Designing a minibinder against an ArnR1-like winged helix-turn-helix domain

The surface covered by the binder is a patch of strands and loops rich in aromatic side chains, bordered by helices that carry several glutamates. It belongs to an ArnR1-like winged helix-turn-helix domain-containing protein from Thermoprotei, and a 68-residue minibinder lies across it with two helices. All structures and effects on binding described here are predicted by computation, and none has been measured.

Target sequence: MSQATTGVEKFLLSYIYYEYWGKIYFQSGGSEAEKFIAELIAEEFLPRKNPNFNRVVEGFAAALQGLRDKGLIEIRGYEVVLTDAGKAIATQMKQEEYKELKKKFSKV

Starting binder sequence: SREERARVAEEIIRLTFKRGRRLLRDFIRRAMEEGASVDEAHAIAREAWEELRRAMRAFYRRVVYPDQ

Backbone model:
């Protein structure tokens, strides 16, 4: 595999795996699905009124697009689903390592 | 007015889906801690989510367009 995954992309794969066991359910699809899902995730780390909120949403949306382009997630119907390749990368990080990395994003 | 009803309905729906996702996440965690497979837990969660989406569409229609 020659495709590189970014730190944010790896975080989101592990987030989907450890927090949601491979699937996140959402209510709105279409061309803005990545941004909508990014907002859902960002709300778990900061309030919408936080001055960094939009920056975090933009970062997560770009990462979700990259994961989709690399075949590491699928967005189908009203679900975001890890592919087998996505699960393989998500599990490279142990749950304890994921929790430490999660603290890092919560400080942003 | 219809605009006011739509605004209120949309906010209720947003909060309901936010809470629903958290409840499904907690359900799946607990089910797996008690021995369920990931597939079994998600099959139930997916059905519950689809029912919630239907309920929220019906709620929106009733609140925003009561004469229909």
């Amino acid at each position: 595999m020659s495709q590189a995954t970014t730190g944010v992309e790896k975080f989101l794969l592990s987030y989907i795996y450890y927090e949601y066991w491979g699937k996140i359910y959402f209510q709105s699809g279409g061309s803005e699905a990545e941004k909508f899902i990014a907002e859902l995730i960002a709300e778990e780390f900061l309030p919408r009124k936080n001055p960094n909120f939009n920056r975090v949403v933009e970062g997560f949306a770009a990462a979700l697009q990259g994961l989709r382009d690399k075949g590491l997630i699928e967005i189908r119907g009203y679900e975001v689903v890890l592919t087998d390749a996505g699960k393989a990368i998500a599990t490279q990080m142990k749950q304890e390592e994921y929790k430490e990395l999660k603290k890092k994003f919560s400080k942003v | 007015s219809r605009e006011e009803r739509a605004r209120v309905a949309e906010e209720i729906i947003r909060l309901t889906f936010k809470r629903g996702r958290r409840l499904l996440r907690d359900f799946i965690r607990r089910a797996m801690e008690e021995g369920a497979s990931v597939d079994e837990a998600h099959a139930i969660a997916r059905e519950a989510w689809e029912e919630l989406r239907r309920a929220m569409r019906a709620f929106y229609r009733r609140v925003v367009y009561p004469d229909q």

At the outset, binder helix 1 runs past the target's E43, E44, Q27, Y20 and W21, while helix 2 lies along the target's Y25 and F26 and reaches Y78 and E79. Every replacement is made in the binder. Each candidate is compared with the parent, the best design up to that point, and only a superior candidate passes its replacements on.

Candidate 1. What does I28A do in helix 1? Result: The candidate is inferior by the score. In the parent, I28 rests against the target's loop residue W21. With alanine there, no binding arrangement is predicted with confidence, so the new contacts are unknown. A lone methyl group probably offers too little nonpolar surface to the broad tryptophan ring.

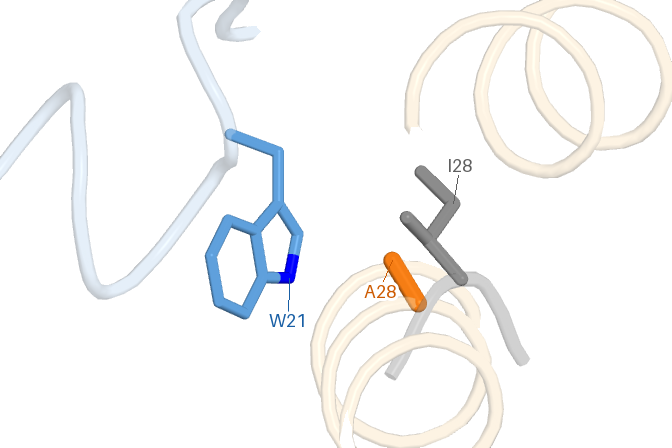
I28A beside the target's W21, with the old side chain in gray, the new one in orange and target residues in blue. Dashes in these pictures mark polar contacts in a single prediction; the discussion ignores those that don't recur across predictions.

Candidate 2. How does the design respond to W49H in helix 2? Result: By the score it is superior, and it becomes the parent. Tryptophan lies against the target's Y25, F26 and Q27 and hydrogen bonds to the F26 backbone. Histidine gives up Q27 but keeps the rest, and the target's Y25 exchanges contact with binder R21 for contact with R46. The smaller ring may fit more comfortably while still supplying a hydrogen-bonding nitrogen.

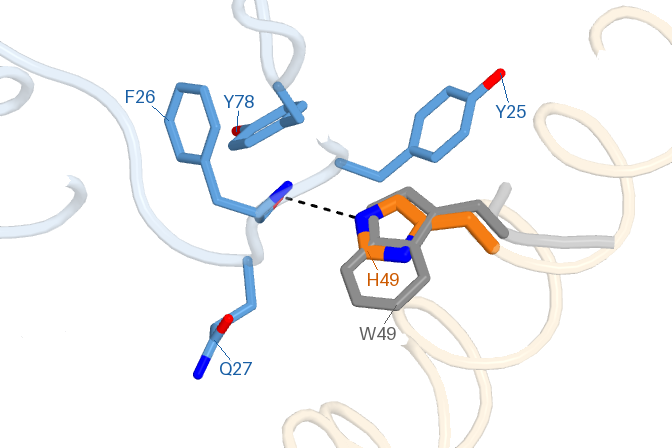
W49H with the target's Y25, F26, Q27 and Y78.

Candidate 3. What if R25A in helix 1 is combined with I28Y, R46Y and H49Y? Result: The score is about level, so the parent stays. Alanine at 25 loses a salt bridge to the target's E19 and a hydrogen bond to Y20, while tyrosine at 28 touches Y20 as well as W21. In helix 2, Y46 stays against the target's Y25, shedding both a salt bridge to E79 and an unfavorable closeness to the positive K23. Binder Y49 retains the bond to the F26 backbone. Gains and losses may cancel, but their separate sizes cannot be told.

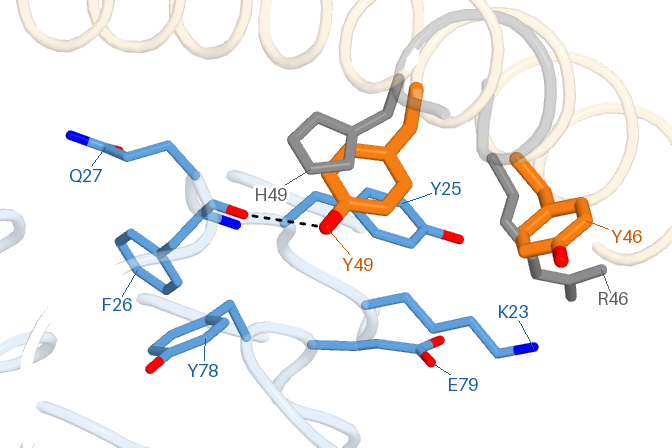
H49Y and R46Y with the target's K23, Y25, F26, Q27, Y78 and E79.

Candidate 4. What follows from K18L, R25L, R46Q and R53E, spread over both helices? Result: This candidate is far inferior by the score, and its placement on the target is uncertain. In the parent, K18 grazes the target's E43, R25 pairs with E19, R46 pairs with E79, and R53 hydrogen bonds to Y78. Removing four positive charges and adding a negative one plausibly suits this glutamate-bearing surface poorly, though no single replacement can be blamed.

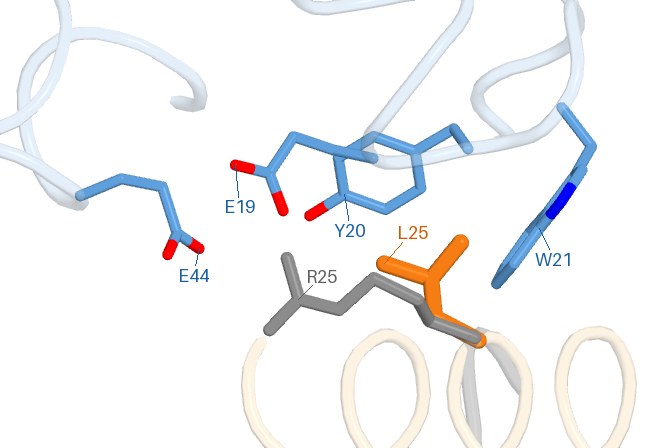
R25L, overlaid on the parent's pose, with the target's E19, Y20, W21 and E44.

Candidate 5. How does V38E, in helix 2, compare? Result: It is inferior by the score, and by a wide margin. Valine only brushes the target's W21, and glutamate brushes W21 and K87 without forming a salt bridge. Nearby, binder H42 loses its hydrogen bond to the target's Y20 backbone and its packing against Y25. A charge beside the tryptophan may disturb the seating of this end of the helix.

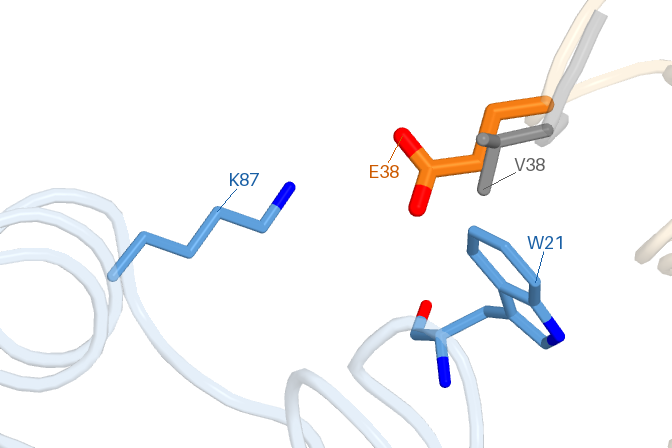
V38E with the target's W21 and K87.

Candidate 6. What is the effect of R22H in helix 1? Result: The candidate is superior by the score and takes over as parent. Arginine forms a salt bridge with E44, on a target helix, whereas histidine hydrogen bonds to the same glutamate and packs against it. A shorter, less flexible side chain may hold this partner at a smaller cost in lost motion. A salt bridge is not automatically the better way to meet an acid.

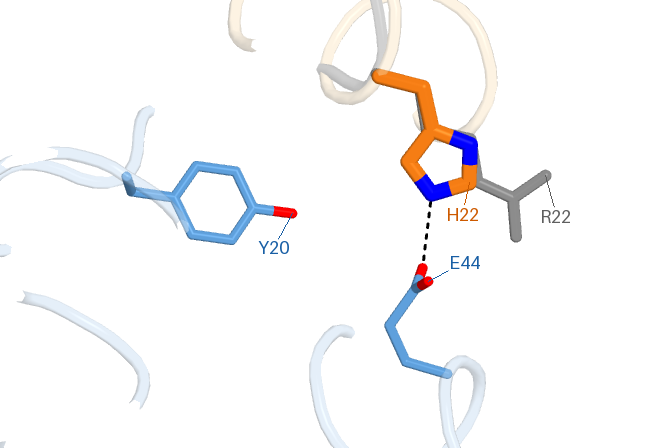
R22H with the target's Y20 and E44.

Candidate 7. What comes of making R25K, M32V, S37T and R46S at once? Result: The score rates the combination superior, and all four pass into the parent. K25 keeps the salt bridge to the target's E19 and the contact with Y20, and V32 meets W21 as methionine does. Position 37, in the binder's loop, has no lasting target contact either way. S46 stays against the target's Y25 and trades a salt bridge to E79 for a hydrogen bond. Elsewhere, binder R21 gains a hydrogen bond to the Y25 backbone, L24 reaches Y25, and H42 reaches W21. Smaller side chains may let the helices settle closer, but the credit belongs to the group.

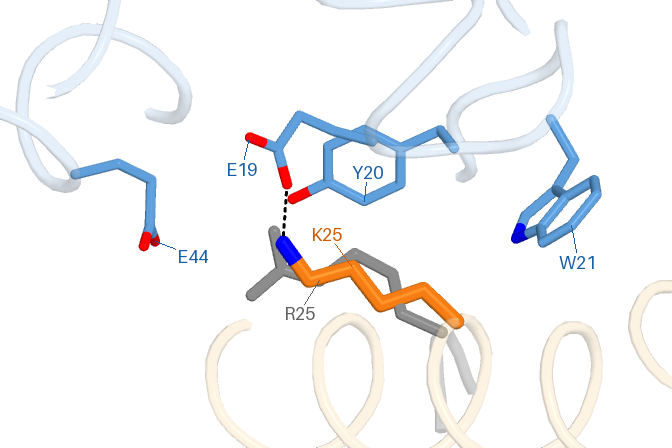
R25K with the target's E19, Y20, W21 and E44.

Candidate 8. Where does R14Y, early in helix 1, leave the design? Result: It is essentially unchanged by the score, and the parent keeps R14. Arginine makes a salt bridge with the target's E43 but sits close to the like-charged R48. Tyrosine hydrogen bonds to both and packs against F36, L40 and E43. Added packing and relief from repulsion seem roughly to repay the lost ion pair.

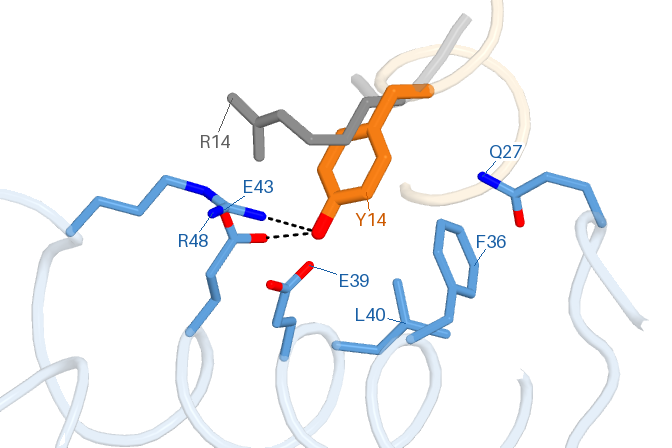
R14Y with the target's Q27, F36, E39, L40, E43 and R48.

Candidate 9. What happens with F17Y, R21F, I28V and H42Y together? Result: By the score the candidate is greatly inferior, with no reliable model of the complex. In the parent, F17 lies on the target's Q27, I28 lies on W21, and R21 hydrogen bonds to Q27 and the Y25 backbone. H42 bonds to the backbone of Y20 and W21 and to Y25, while packing against W21, K23 and Y25. Phenylalanine cannot make arginine's bonds, and tyrosine may be too long for the histidine's niche, but these effects are not separated.

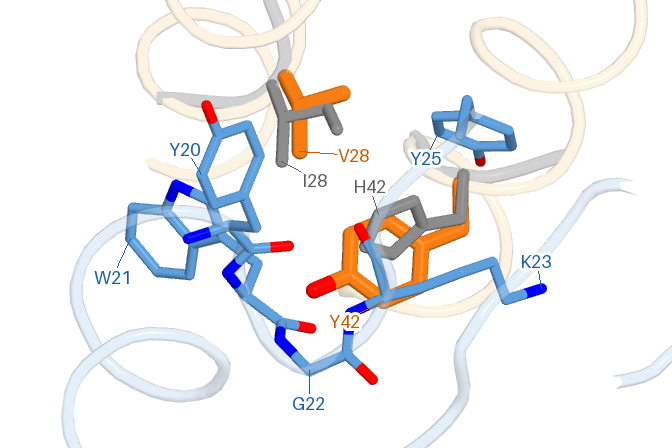
H42Y and I28V, overlaid on the parent's pose, with the target's Y20, W21, G22, K23 and Y25.

Candidate 10. How does R53Q in helix 2 fare on its own? Result: The score marks it as far inferior. Arginine both packs against and hydrogen bonds to the target's loop residue Y78. Glutamine keeps the packing but bonds to the F26 backbone, while binder R57 takes up a bond to Y78. Across the interface, binder R21 loses its bond to the Y25 backbone and R14 its packing on R48. Arginine's reach or charge may help position the whole binder, although these exchanges do not clearly explain so large a drop.

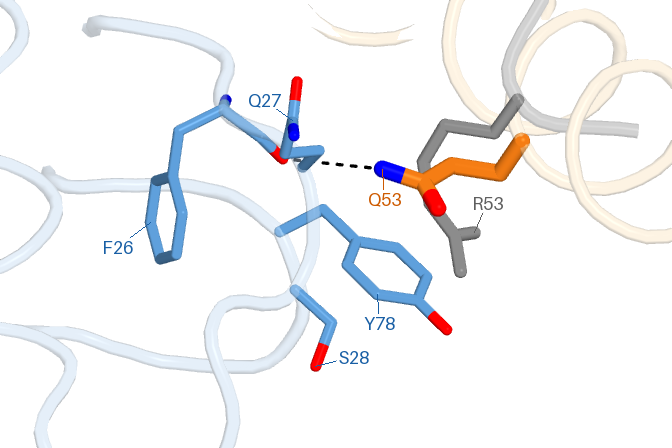
R53Q with the target's F26, Q27, S28 and Y78.

Candidate 11. What does R21L change in the middle of helix 1? Result: The candidate is much inferior by the score. Leucine packs against the target's Y20, I24, Y25 and L40, and binder K18 gains a salt bridge to E43. However, arginine's hydrogen bonds to Q27 and the Y25 backbone vanish, and binder V32 and H42 no longer pack against W21. Wider nonpolar contact apparently cannot stand in for those directional bonds.

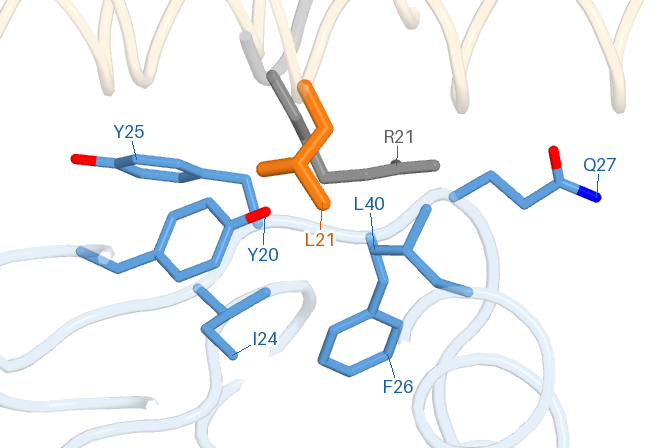
R21L with the target's Y20, I24, Y25, F26, Q27 and L40.

Candidate 12. How does I28M compare with the parent? Result: It is inferior by the score. Both side chains lie against the target's W21, so the contacts alone give no explanation. The stiffer, branched isoleucine may present a better-defined surface to the ring than flexible methionine does.

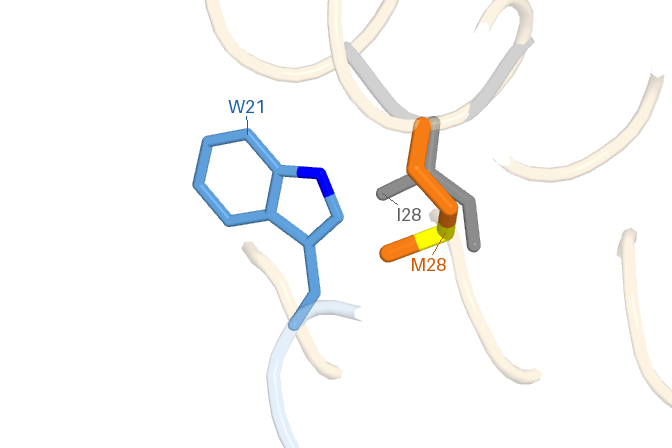
I28M with the target's W21.

Candidate 13. What is the outcome of H49Q? Result: By the score, this design is far inferior. Glutamine still touches the target's Y25 but loses both the packing against F26 and the hydrogen bond to its backbone. Binder H42 also lets go of W21, and R53 loses its bond to Y78. Tryptophan, histidine and tyrosine all make the F26 backbone bond, which suggests that a rigid ring helps aim the polar group.

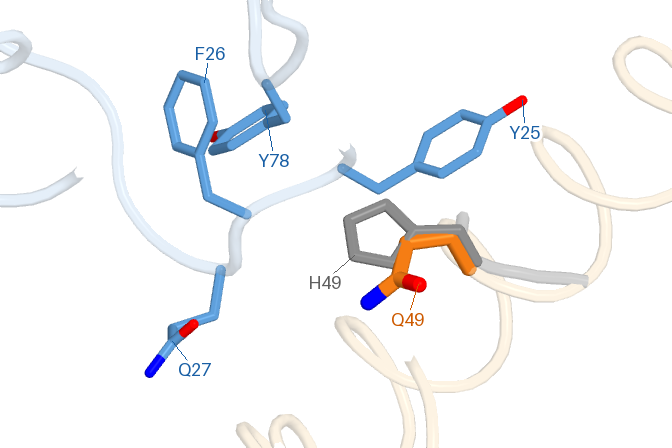
H49Q with the target's Y25, F26, Q27 and Y78.

Candidate 14. What happens when K25R restores the starting residue? Result: The two designs are comparable by the score, and lysine stays. Both residues form a salt bridge with the target's E19 and rest on Y20, and arginine's extra hydrogen bond to Y20 brings no clear benefit. The gain in candidate 7 therefore probably comes from among its other replacements.

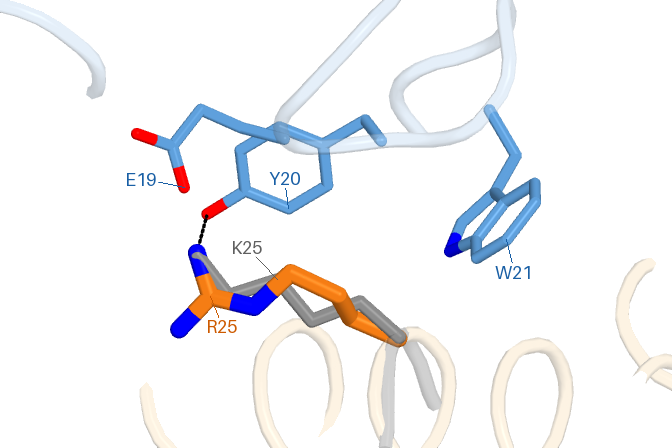
K25R with the target's E19, Y20 and W21.

Candidate 15. How do F17L, L24R, V38D and H49E act as a set? Result: The set is heavily inferior by the score and yields no trustworthy binding geometry. In the parent, F17 meets the target's Q27, L24 meets Y25, V38 meets W21, and H49 holds Y25 and F26. Three of the replacements put charges against aromatic rings, which is probably costly. The changes at 38 and 49 echo candidates 5 and 13, though their shares here are unknown.

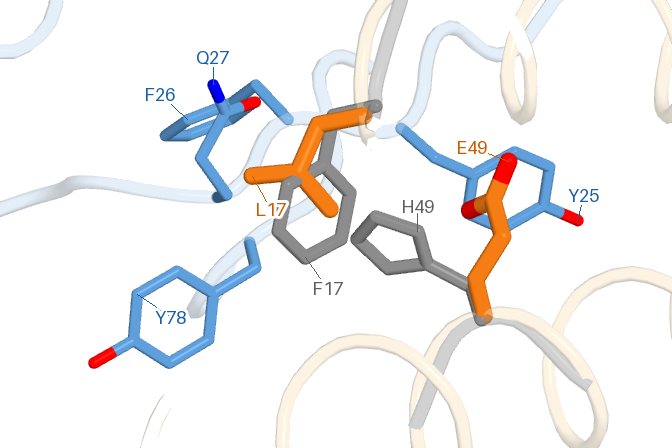
H49E and F17L, overlaid on the parent's pose, with the target's Y25, F26, Q27 and Y78.

Candidate 16. What does S46F do in helix 2? Result: The score places it as inferior to the parent. Phenylalanine keeps serine's contact with the target's Y25 but cannot hydrogen bond to E79. Binder L24 and A45 also lose their packing against Y25, and R21 loses its bond to that residue's backbone. The ring may crowd this arrangement. Tyrosine at 46 is tolerated in candidate 3, but with other replacements and a different parent, so the effect of bulk may depend on the surroundings.

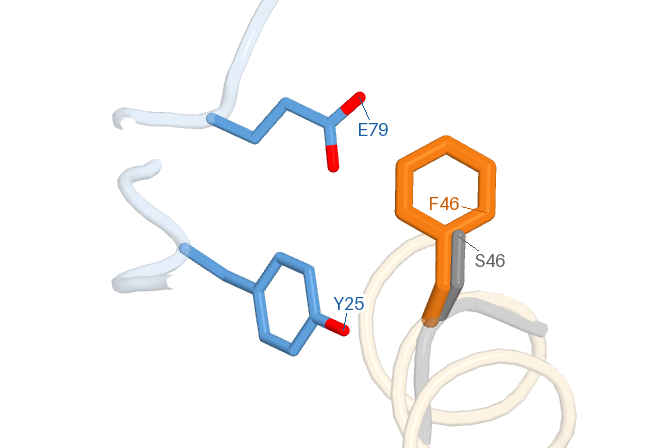
S46F with the target's Y25 and E79.

Candidate 17. What do I13L, K25Q, A45V and S46E produce together? Result: They give a design that is far inferior by the score, and the prediction cannot place it confidently. The parent's I13 only skims the target's Q27, K25 pairs with E19, and A45 and S46 lie against the target's Y25. Glutamine removes the charge facing E19, valine adds bulk near Y25, and glutamate puts an acid near E79. Any of these could contribute.

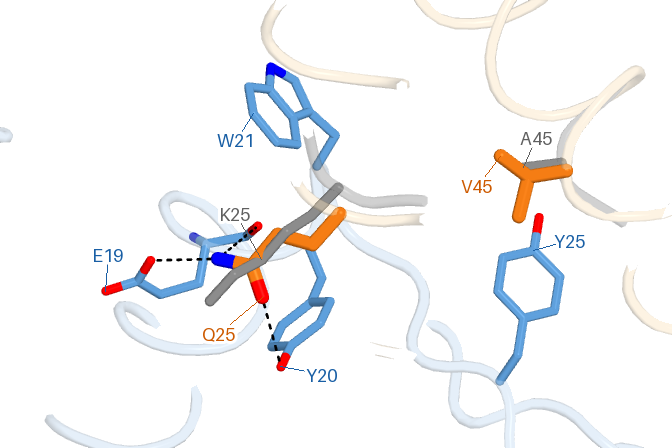
K25Q and A45V with the target's E19, Y20, W21 and Y25.

Candidate 18. What about F17V, H22W, K25E and R53I? Result: The candidate is inferior by the score to a large degree, and no dependable complex emerges. The replaced residues contact the target's Q27, E44, E19 and Y78, respectively. Glutamate at 25 would face another acid, and isoleucine at 53 cannot hydrogen bond to Y78. Both are plausible costs, but neither is isolated here.

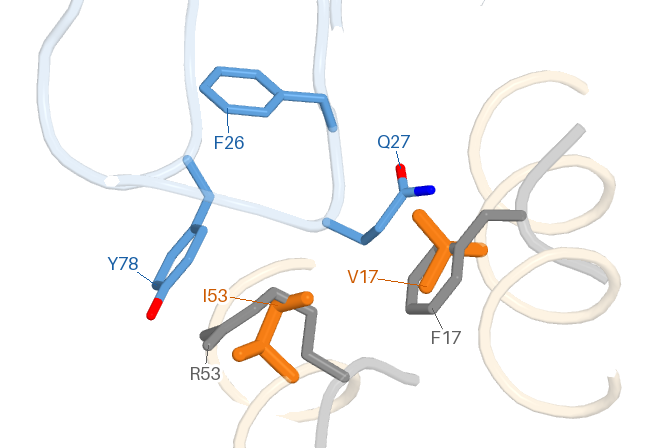
R53I and F17V, overlaid on the parent's pose, with the target's F26, Q27 and Y78.

Candidate 19. How does K18L in helix 1 perform alone? Result: It is far inferior by the score. Lysine makes only glancing contact with the target's E43 and E44, and leucine has no persistent target contact. Binder R21 also loses its bond to the Y25 backbone. Such slight direct contacts hardly account for the drop, so attraction to the two glutamates at a distance may matter. The same replacement may contribute to the outcome of candidate 4.

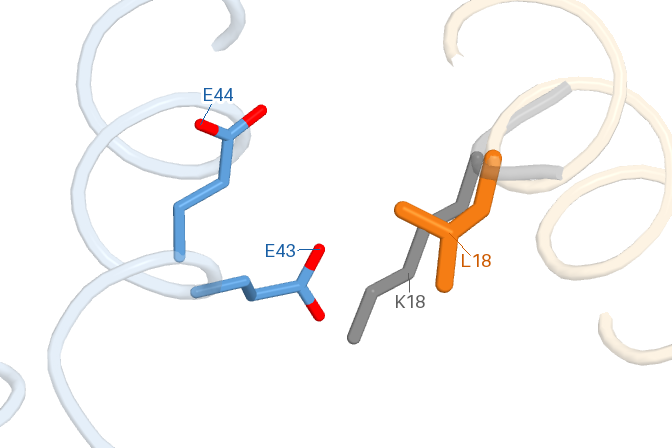
K18L with the target's E43 and E44.

The best design overall is candidate 7, which carries R22H, R25K, M32V, S37T, R46S and W49H. It is far superior to the starting binder by the score, and its interface is predicted with confidence.

Final binder sequence: SREERARVAEEIIRLTFKRGRHLLKDFIRRAVEEGATVDEAHAIASEAHEELRRAMRAFYRRVVYPDQ

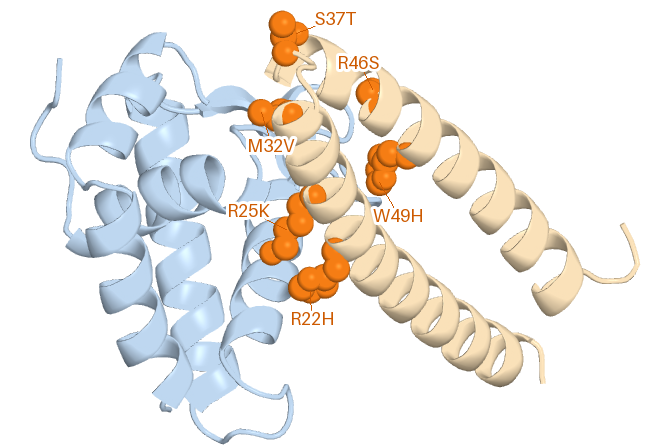
The whole final complex, with the target in pale blue, the binder in pale orange and side chains that differ from the start as orange spheres.

What does this target want from a binder? The predictions favor a close fit around the target's W21, Y25 and F26, secured by hydrogen bonds to its backbone. Binder R21 and H49 supply such bonds, as does H42, which is never replaced alone. Around the target's W21, the preference is for branched nonpolar side chains, with isoleucine at 28 and valine at 38. Beside the target's Y25, the best design has the small A45 and S46, the latter bonding to E79, and farther along, arginine is favored over glutamine at 53 for meeting Y78.

Along the target's acidic edge, the predictions favor lysine at binder position 18 and histidine at 22, and accept lysine or arginine at 25 and arginine or tyrosine at 14. They disfavor leucine in place of K18 or R21, glutamine in place of H49, alanine or methionine at 28, phenylalanine in place of S46, and an acid beside the target's W21. Every candidate that introduces an acidic residue fares far worse, although only V38E tests one alone.